The surface covered by this nanobody lies on L-lysine-8-amino-7-oxononanoate aminotransferase from Pseudomonadota, and consists of a largely hydrophobic stretch of strand and loop flanked by helices. In the starting design, CDR3 ran along the strand, while CDR1 and CDR2 rested against a neighbouring helix and loop. All structures and outcomes here came from computational prediction, and real binding may differ.

Target sequence: MISKPQADGAIFTHGFTYSGHPVSCAAGLKNIEIMERENLCEHVEDVGDYFERRLHELEELEIVGDVRGRKFMMCLENVADKTTKELIAPEAKVGNRIADECQQRGLIVRPLAHMNILSPTLILNRDHVDFVVATLRESIEATTASLKADGYLPR

Starting nanobody: QVQLQESGGGLVQAGGSLRLSCAASGNIILFEETGWYRQAPGKERELVASIRMNGRTNYADSVKGRFTISRDNAKNTVYLQMNSLKPEDTAVYYCAATVLQLVPDDDLDDDEYLYWGQGTQVTVSS

Structure prediction before any mutation:
């Protein structure tokens, strides 16, 4: 039997080996596919909520003016003043500074102007989220220090 | 800074076995993909085997059934078990890794590894 492992990204390939029960196996495989699809949805709901919550912790950091998005489609908005939302000078390239600090710590983050895009793989688990949040925190703290040293933020 | 260190290379007779290890620096670093590459004298570097964060593996046709890549997350180490070695497996073997990326899949560059080890020599005598 040709199982549906050829469906890349859309259908989860199961580790279920051929059992020798053709008719019962066909019914069981369809139920397994439905359960696997539902398990991915539950995973995205659960870990995506966790990711979202942990990222909002970064709002305590001096330059993080907003954390936006939902589940695994998140964004950091970096500002000079959290009350007025005054932007950091564009030539400071805050988004790129954060991305560079992350890369040094083993994390690739996309800069977009003064923001950072956070769109990880859907198979991220809670331990991966903890690594991401800790790494972002350290990177943003290092960036904040470098912005102050370069005169883009008050001391 | 992330650093990779290979070990386990050496001289072995044809038909023998070796196990290569690739250990990452002391801090636990989440690698999205770790791979073993090899380069024989006068040849281009080629992928031998790779393992993704989700456990999926890939092998060059020339080593399928003889080589096995595996990972021990607790030790932050990736292994290459090389069985039934042949003289043509003689090369410098490099460990390489890419790190976790928070970018859409469309923007991923699977051909670019950010970290490389210094290499370990494997010599298979006939």
């Amino acid at each position: 039997m040709i199982s549906k492992p050829q469906a890349d990204g859309a259908i989860f390939t199961h580790g279920f080996t051929y059992s020798g029960h053709p008719v019962s196996c066909a019914a069981g495989l369809k139920n397994i596919e439905i359960m696997e699809r539902e398990n991915l949805c539950e995973h995205v709901e659960d870990v995506g909520d966790y990711f979202e919550r942990r990222l909002h912790e970064l709002e305590e950091l001096e330059i993080v003016g907003d954390v936006r998005g939902r589940k695994f489609m998140m964004c950091l908005e970096n500002v000079a003043d959290k009350t007025t939302k005054e932007l950091i000078a564009p030539e400071a390239k805050v988004g790129n500074r954060i991305a560079d600090e992350c890369q040094q710590r083993g994390l690739i983050v996309r800069p977009l102007a003064h923001m950072n895009i956070l769109s990880p793989t859907l198979i991220l688990n809670r331990d991966h989220v903890d690594f991401v949040v800790a790494t972002l925190r350290e990177s943003i703290e290092a960036t904040t220090a470098s912005l102050k040293a370069d005169g883009y933020l008050p001391r | 800074q992330v650093q990779l260190q290979e070990s386990g290379g050496g001289l072995v007779q044809a038909g023998g076995s070796l196990r290569l290890s690739c250990a990452a620096s002391g801090n636990i670093i989440l690698f999205e993909e770790t791979g073993w590459y090899r380069q024989a004298p006068g040849k281009e570097r080629e992928l031998v085997a790779s393992i993704r964060m989700n456990g999926r593996t890939n092998y060059a046709d020339s080593v399928k059934g003889r080589f096995t890549i595996s990972r021990d997350n607790a030790k932050n180490t990736v292994y290459l078990q090389m069985n039934s070695l042949k003289p043509e497996d003689t090369a410098v073997y490099y460990c390489a890794a890419t790190v976790l990326q928070l970018v859409p899949d469309d923007d991923l560059d699977d051909d670019e590894y950010l970290y490389w080890g210094q290499g370990t020599q494997v010599t298979v005598s006939s």

Numbering is sequential along each chain and follows no antibody scheme.

## Variant 1: Ile29Pro/Val99Met

The binder's Ile29, in CDR1, had no consistent partner, while Val99, in CDR3, lay against the target's Gly106 and Ile108. Predicted binding was improved, and this became the parent sequence. In a shifted pose, Pro29 met the target's Phe131 and Met99 additionally reached Gln103. Either the longer side chain or a stiffer CDR1 could have helped.

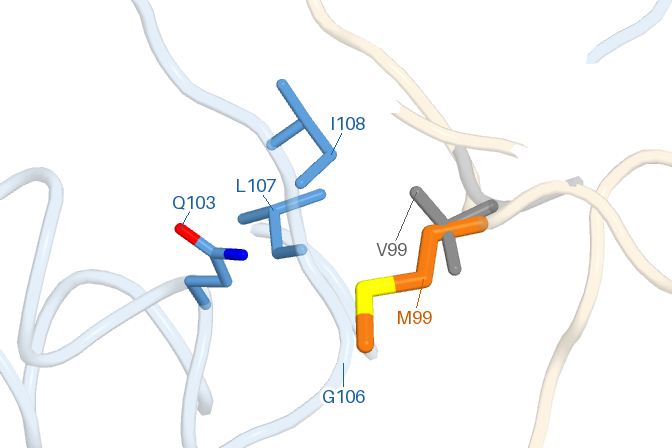
Val99Met beside target Gln103, Gly106 and Ile108, with the old side chain gray, the new one orange and target residues blue. In every panel, a dashed line is a polar contact in that particular model; a bond that most other predictions lack is treated as absent in the text.

## Variant 2: Glu32Ser/Tyr115His

Glu32 in CDR1 only grazed the target's Thr121, as Tyr115 in CDR3 did Gln103. The variant was predicted to bind worse. Neither replacement held a contact, the pose moved, and the binder's Met53 lost Thr121. One or both original residues may have helped position the loops.

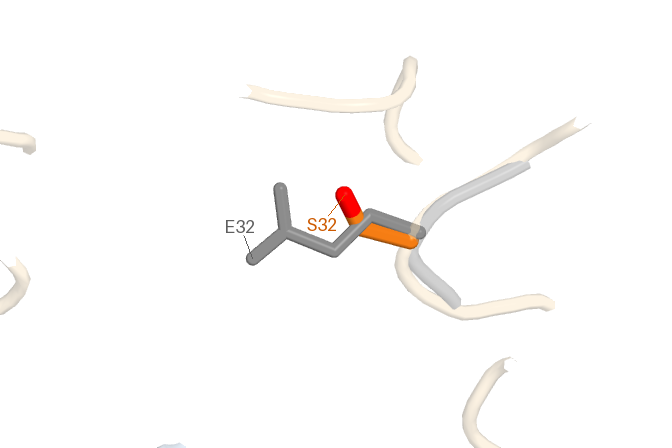
Glu32Ser, with no target residue near enough to be drawn.

## Variant 3: Leu102Phe/Val103Leu

Leu102 in CDR3 sat among the target's Leu107, Val109, Leu118, Pro120 and Val132, with backbone hydrogen bonds to Ile108 and Ser119. Its neighbour Val103 touched Arg110 and also bonded to the Ser119 backbone. Predicted binding was far weaker. No reliable pose emerged, suggesting that this segment could not take the extra bulk.

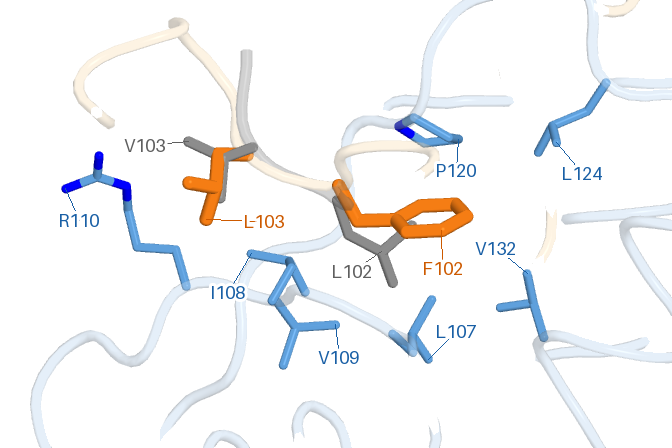
Leu102Phe/Val103Leu with target Leu107, Val109, Arg110, Pro120 and Val132.

## Variant 4: Leu100Met/Leu102Tyr

The binder's Leu100 contacted the target's Leu107 and Phe131 and paired with the Ile108 backbone, while Leu102 filled its hydrophobic pocket. Predicted binding was sharply reduced. The complex could not be placed with confidence. Tyrosine's ring and hydroxyl probably suited the pocket poorly, though Met100 may have contributed.

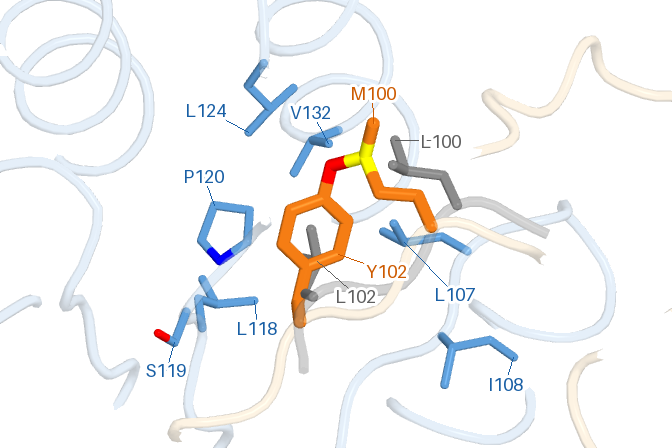
Leu100Met/Leu102Tyr with target Leu107, Ile108, Leu118, Pro120 and Val132.

## Variant 5: Leu102Phe

Here the binder's Leu102, enclosed by target residues including Val109 and Leu118, was changed alone. The result was much weaker predicted binding, again without a trustworthy pose. Since phenylalanine is also hydrophobic, size and shape were the likely problem, and this substitution could by itself account for variant 3.

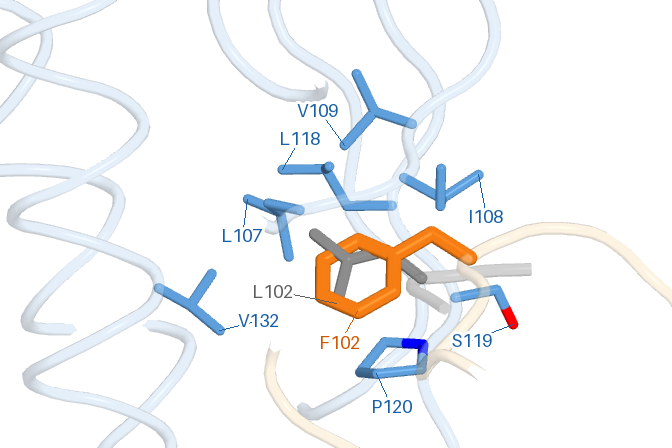
Leu102Phe among target Leu107, Val109, Leu118, Pro120 and Val132.

## Variant 6: Leu30His

Leu30 in CDR1 leaned on the target's helical His128 and Phe131. With histidine, the nanobody was predicted to bind better, and the substitution was carried forward. His30 kept the same partners as the pose adjusted. A flat, polar ring may suit these aromatic residues and nearby Asp127 better than leucine does.

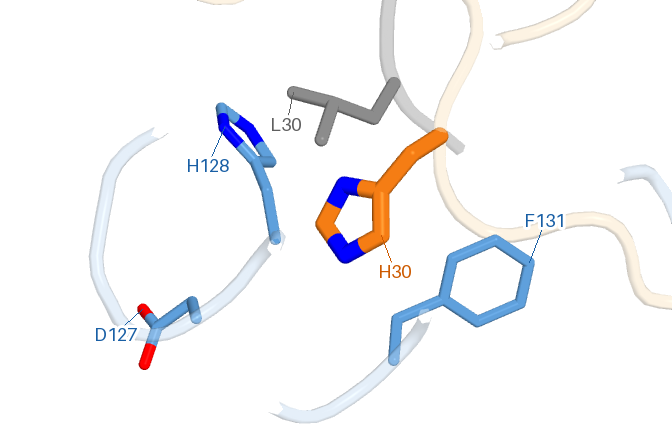
Leu30His beside target Asp127, His128 and Phe131.

## Variant 7: Val103Gln

The binder's Val103 touched the target's Val109 and Arg110 and hydrogen-bonded to the Ser119 backbone. Predicted binding was reduced. Gln103 in the binder contacted Arg110 and Ile117, but the pose shifted and the backbone bond disappeared. Valine's branched shape favors an extended backbone, which may have supported that pairing.

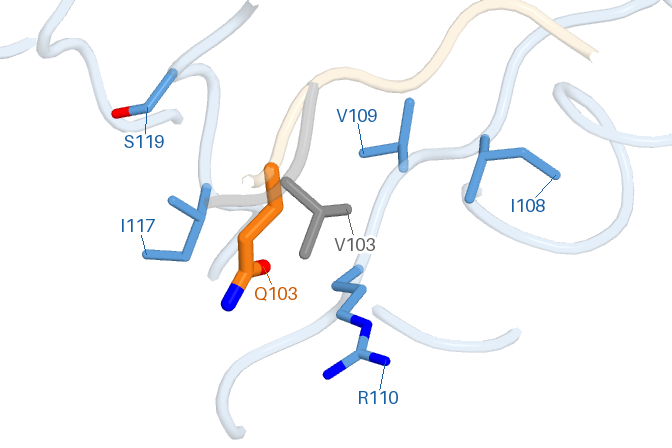
Val103Gln with target Val109, Arg110, Ile117 and Ser119.

## Variant 8: Pro29Ile

This substitution restored the binder's original residue where Pro29 touched the target's Phe131. Predicted binding was essentially unchanged, so the parent sequence kept proline. Ile29 also reached Phe131, in a shifted pose. That points to Val99Met as the useful part of variant 1, although His30 had since changed the context.

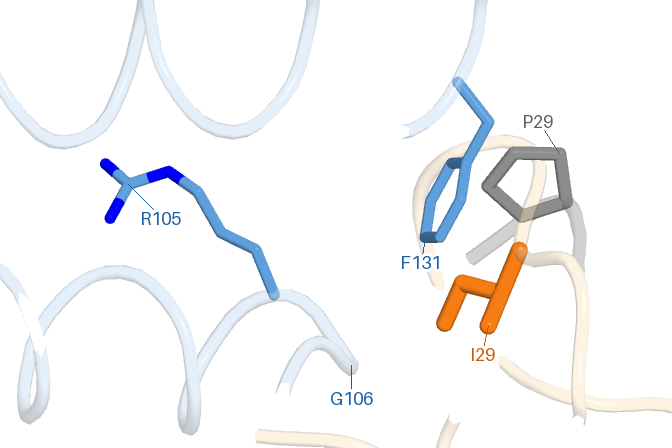
Pro29Ile near target Arg105, Gly106 and Phe131.

## Variant 9: Met53Ile

Met53 in CDR2 spread across the target's Thr121, Ile123, Leu124 and His128. Predicted binding was stronger, making this the new parent sequence. The pose shifted, and Ile53 gave up Thr121 while keeping the others. A compact, less flexible hydrophobic side chain may have settled onto this patch at a lower cost.

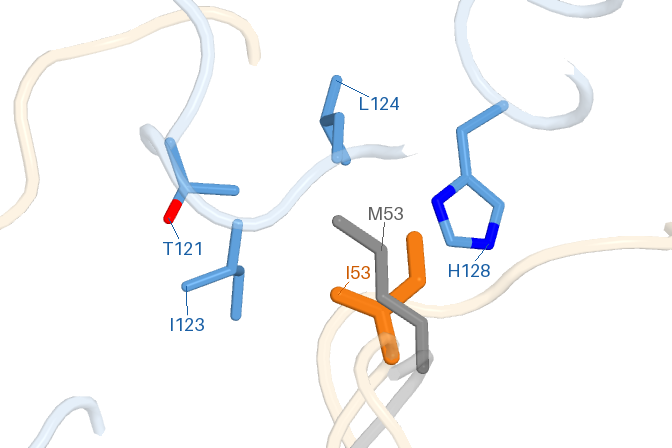
Met53Ile against target Thr121, Ile123, Leu124 and His128.

## Variant 10: Glu33Met/Asn54Ser

Glu33 in CDR1 had no regular contact with the target, and Asn54 in CDR2 rested on Ile123. The pair was predicted to bind better, and both substitutions were retained. Met33 still lacked a partner and Ser54 stayed on Ile123. As the pose moved, the binder's Ile53 lost Leu124 and Met99 lost Leu107. The contacts did not explain the gain or show which substitution produced it.

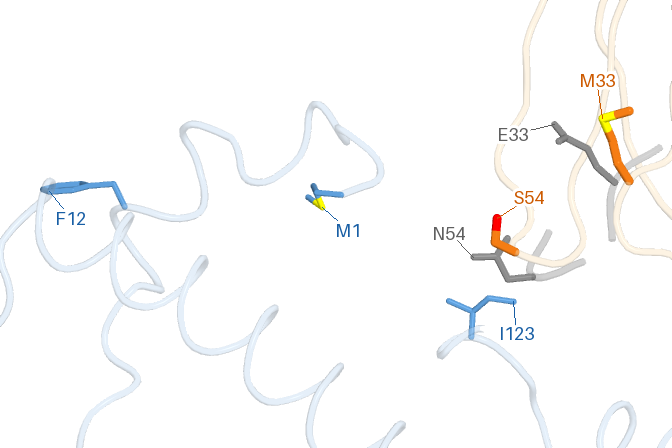
Glu33Met/Asn54Ser with target Met1, Phe12 and Ile123.

## Variant 11: Ser54Asp/Val103Phe

The binder's Ser54 lay on the target's Ile123, and Val103 touched Arg110 while bonding to Ser119. Predicted binding was greatly reduced. Asp54 remained on Ile123. Phe103 kept the backbone bond but traded Arg110 for Ile108, and the binder's Pro104 lost Ser119. A charge beside isoleucine, a bulky ring in CDR3, or both could have been responsible.

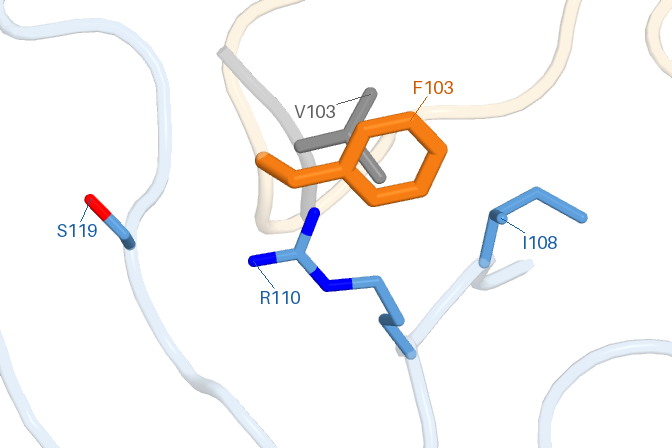
Val103Phe with target Ile108, Arg110 and Ser119.

## Variant 12: Leu102Phe/Tyr113Arg

The binder's Leu102 occupied its usual pocket, and Tyr113, later in CDR3, covered the target's Gln103 and Ile108. This combination was predicted to bind far worse. Its placement was too uncertain to assign contacts. Phe102 had already had that effect alone, so little could be learned about Arg113.

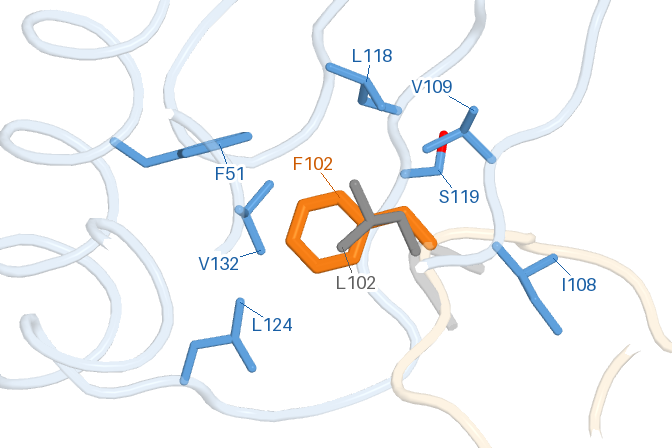
Leu102Phe with target Val109, Leu118, Leu124 and Val132.

## Variant 13: Ile53Phe/Tyr115Asp

The binder's Ile53 contacted the target's His128, while Tyr115 brushed Gln103 and Gly106. Predicted binding became much weaker. Phe53 reached Thr121, Ile123 and Leu124 as well as His128, and the binder's Leu100 gained Leu124 and His128, but Asp115 held no contact. Broader contact was evidently not enough. Tyr115 had also been replaced in variant 2, hinting at a supporting role, though neither variant isolated it.

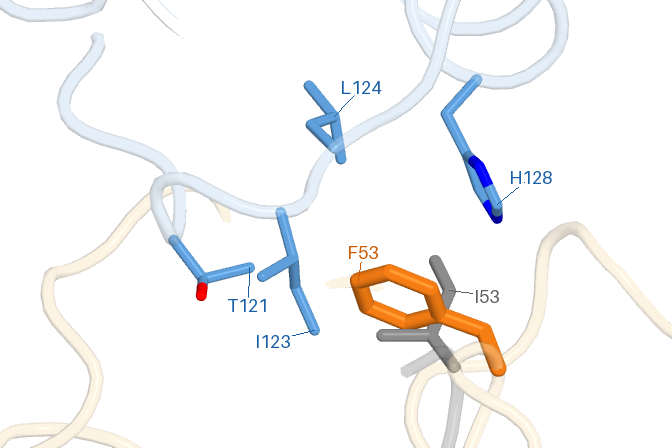
Ile53Phe against target Thr121, Ile123, Leu124 and His128.

## Variant 14: Met99His

The binder's Met99 stretched over the target's Gln103, Gly106 and Ile108. Histidine made predicted binding far weaker. His99 retained Gly106 and Ile108 but missed Gln103, as the original valine had. This surface seemed to prefer a long, flexible, nonpolar side chain to a polar ring.

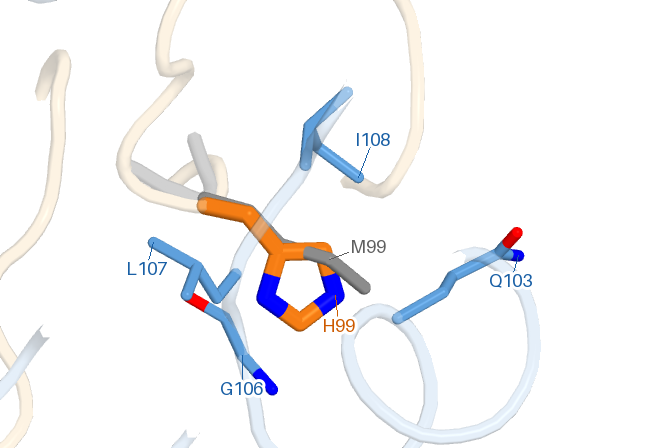
Met99His beside target Gln103, Gly106 and Ile108.

## Variant 15: Ser54Thr

Ser54 in CDR2 touched only the target's Ile123. With threonine there, the design was predicted to bind worse. The partner stayed the same, so the contacts offered no explanation. The added methyl group may have crowded the site or strained the loop.

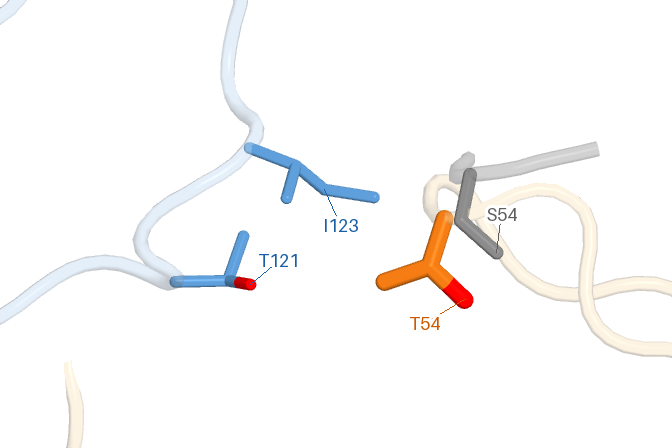
Ser54Thr near target Thr121 and Ile123.

## Variant 16: Pro29Ile/Val103Phe

The binder's Pro29 rested on the target's Phe131, and Val103 engaged Arg110 and the Ser119 backbone. A large reduction in predicted binding followed. Ile29 formed a backbone hydrogen bond to His128, and Phe103 added Ile108 to valine's partners. However, the binder's Ile28 lost Arg105 and Gly106, and Pro104 again lost Ser119. Because Pro29Ile had been neutral in an earlier parent sequence, Phe103 was the likelier cause.

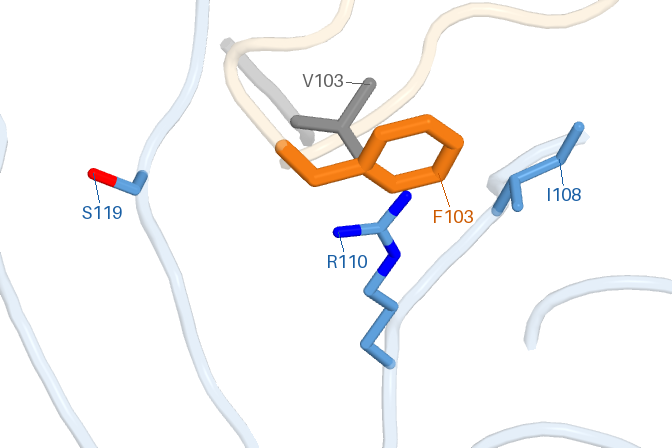
Val103Phe beside target Ile108, Arg110 and Ser119.

## Variant 17: Pro29Thr

Threonine alone replaced the binder's Pro29, which contacted the target's Phe131. Predicted binding was about the same, and the parent sequence stayed. Thr29 made a backbone hydrogen bond to His128, and the binder's His30 bonded to Asp127 while leaving His128. Ile28 in the binder lost Arg105 and Gly106, so gains and losses may have cancelled.

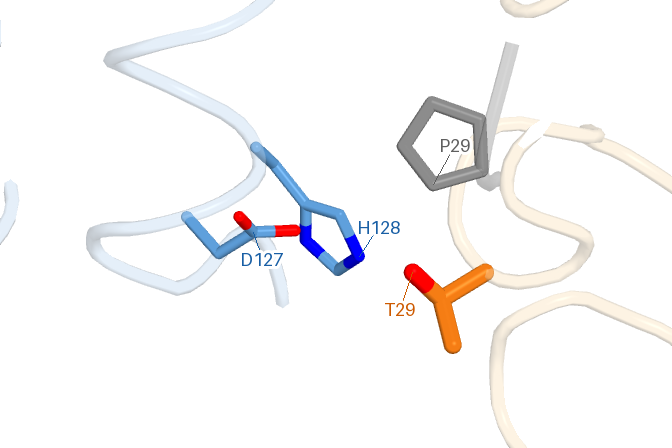
Pro29Thr with target Asp127 and His128.

## Variant 18: Ser54Arg

The binder's small Ser54, next to the target's Ile123, was exchanged for a long, positively charged residue. The variant was predicted to bind much worse. Arg54 still touched Ile123, but the pose shifted. Together with threonine, this suggested little tolerance for anything larger than serine.

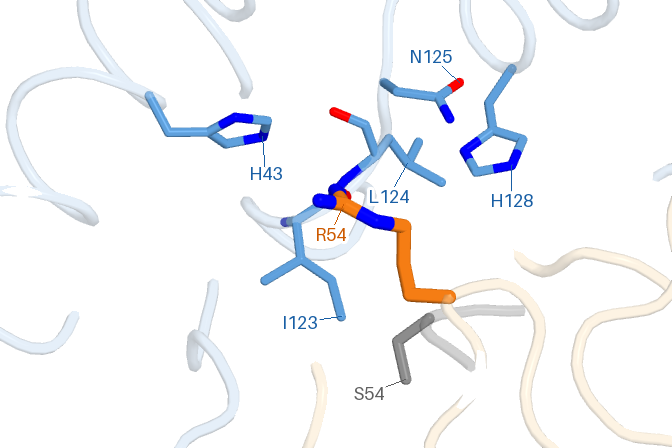
Ser54Arg near target His43, Ile123, Leu124, Asn125 and His128.

## What the predictions favor on this target

The best design was variant 10, carrying Ile29Pro/Leu30His/Glu33Met/Met53Ile/Asn54Ser/Val99Met. It was predicted to bind far better than the starting nanobody, with a confidently modelled interface.

Final sequence: QVQLQESGGGLVQAGGSLRLSCAASGNIPHFEMTGWYRQAPGKERELVASIRISGRTNYADSVKGRFTISRDNAKNTVYLQMNSLKPEDTAVYYCAATMLQLVPDDDLDDDEYLYWGQGTQVTVSS

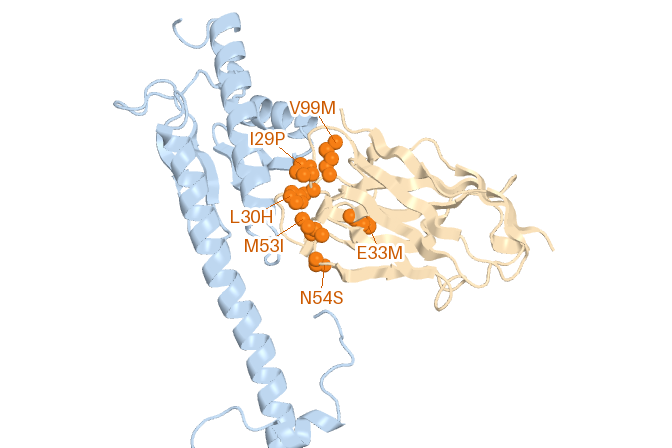
The whole final complex, with the target pale blue, the binder pale orange and side chains that differ from the start as orange spheres.

The predictions favored an extended CDR3 whose Leu100, Leu102 and Val103 paired with the target's backbone at Ile108 and Ser119. Leucine suited the hydrophobic pocket at binder position 102, compact valine suited 103, and flexible methionine suited 99. Around this core, the binder's Asp107 formed a salt bridge with the target's Arg110, Asp105 hydrogen-bonded to Thr121, and Tyr113 covered Gln103 and Ile108.

On the flank, the predictions favored histidine at binder position 30 against the target's Asp127, His128 and Phe131, isoleucine at 53 by His128, and small serine at 54 beside Ile123. Position 29 accepted proline, isoleucine or threonine.

They argued against aromatic residues at binder position 102, glutamine and probably phenylalanine at 103, histidine at 99, and threonine or arginine at 54. With less certainty, they also favored leaving Tyr115 in place.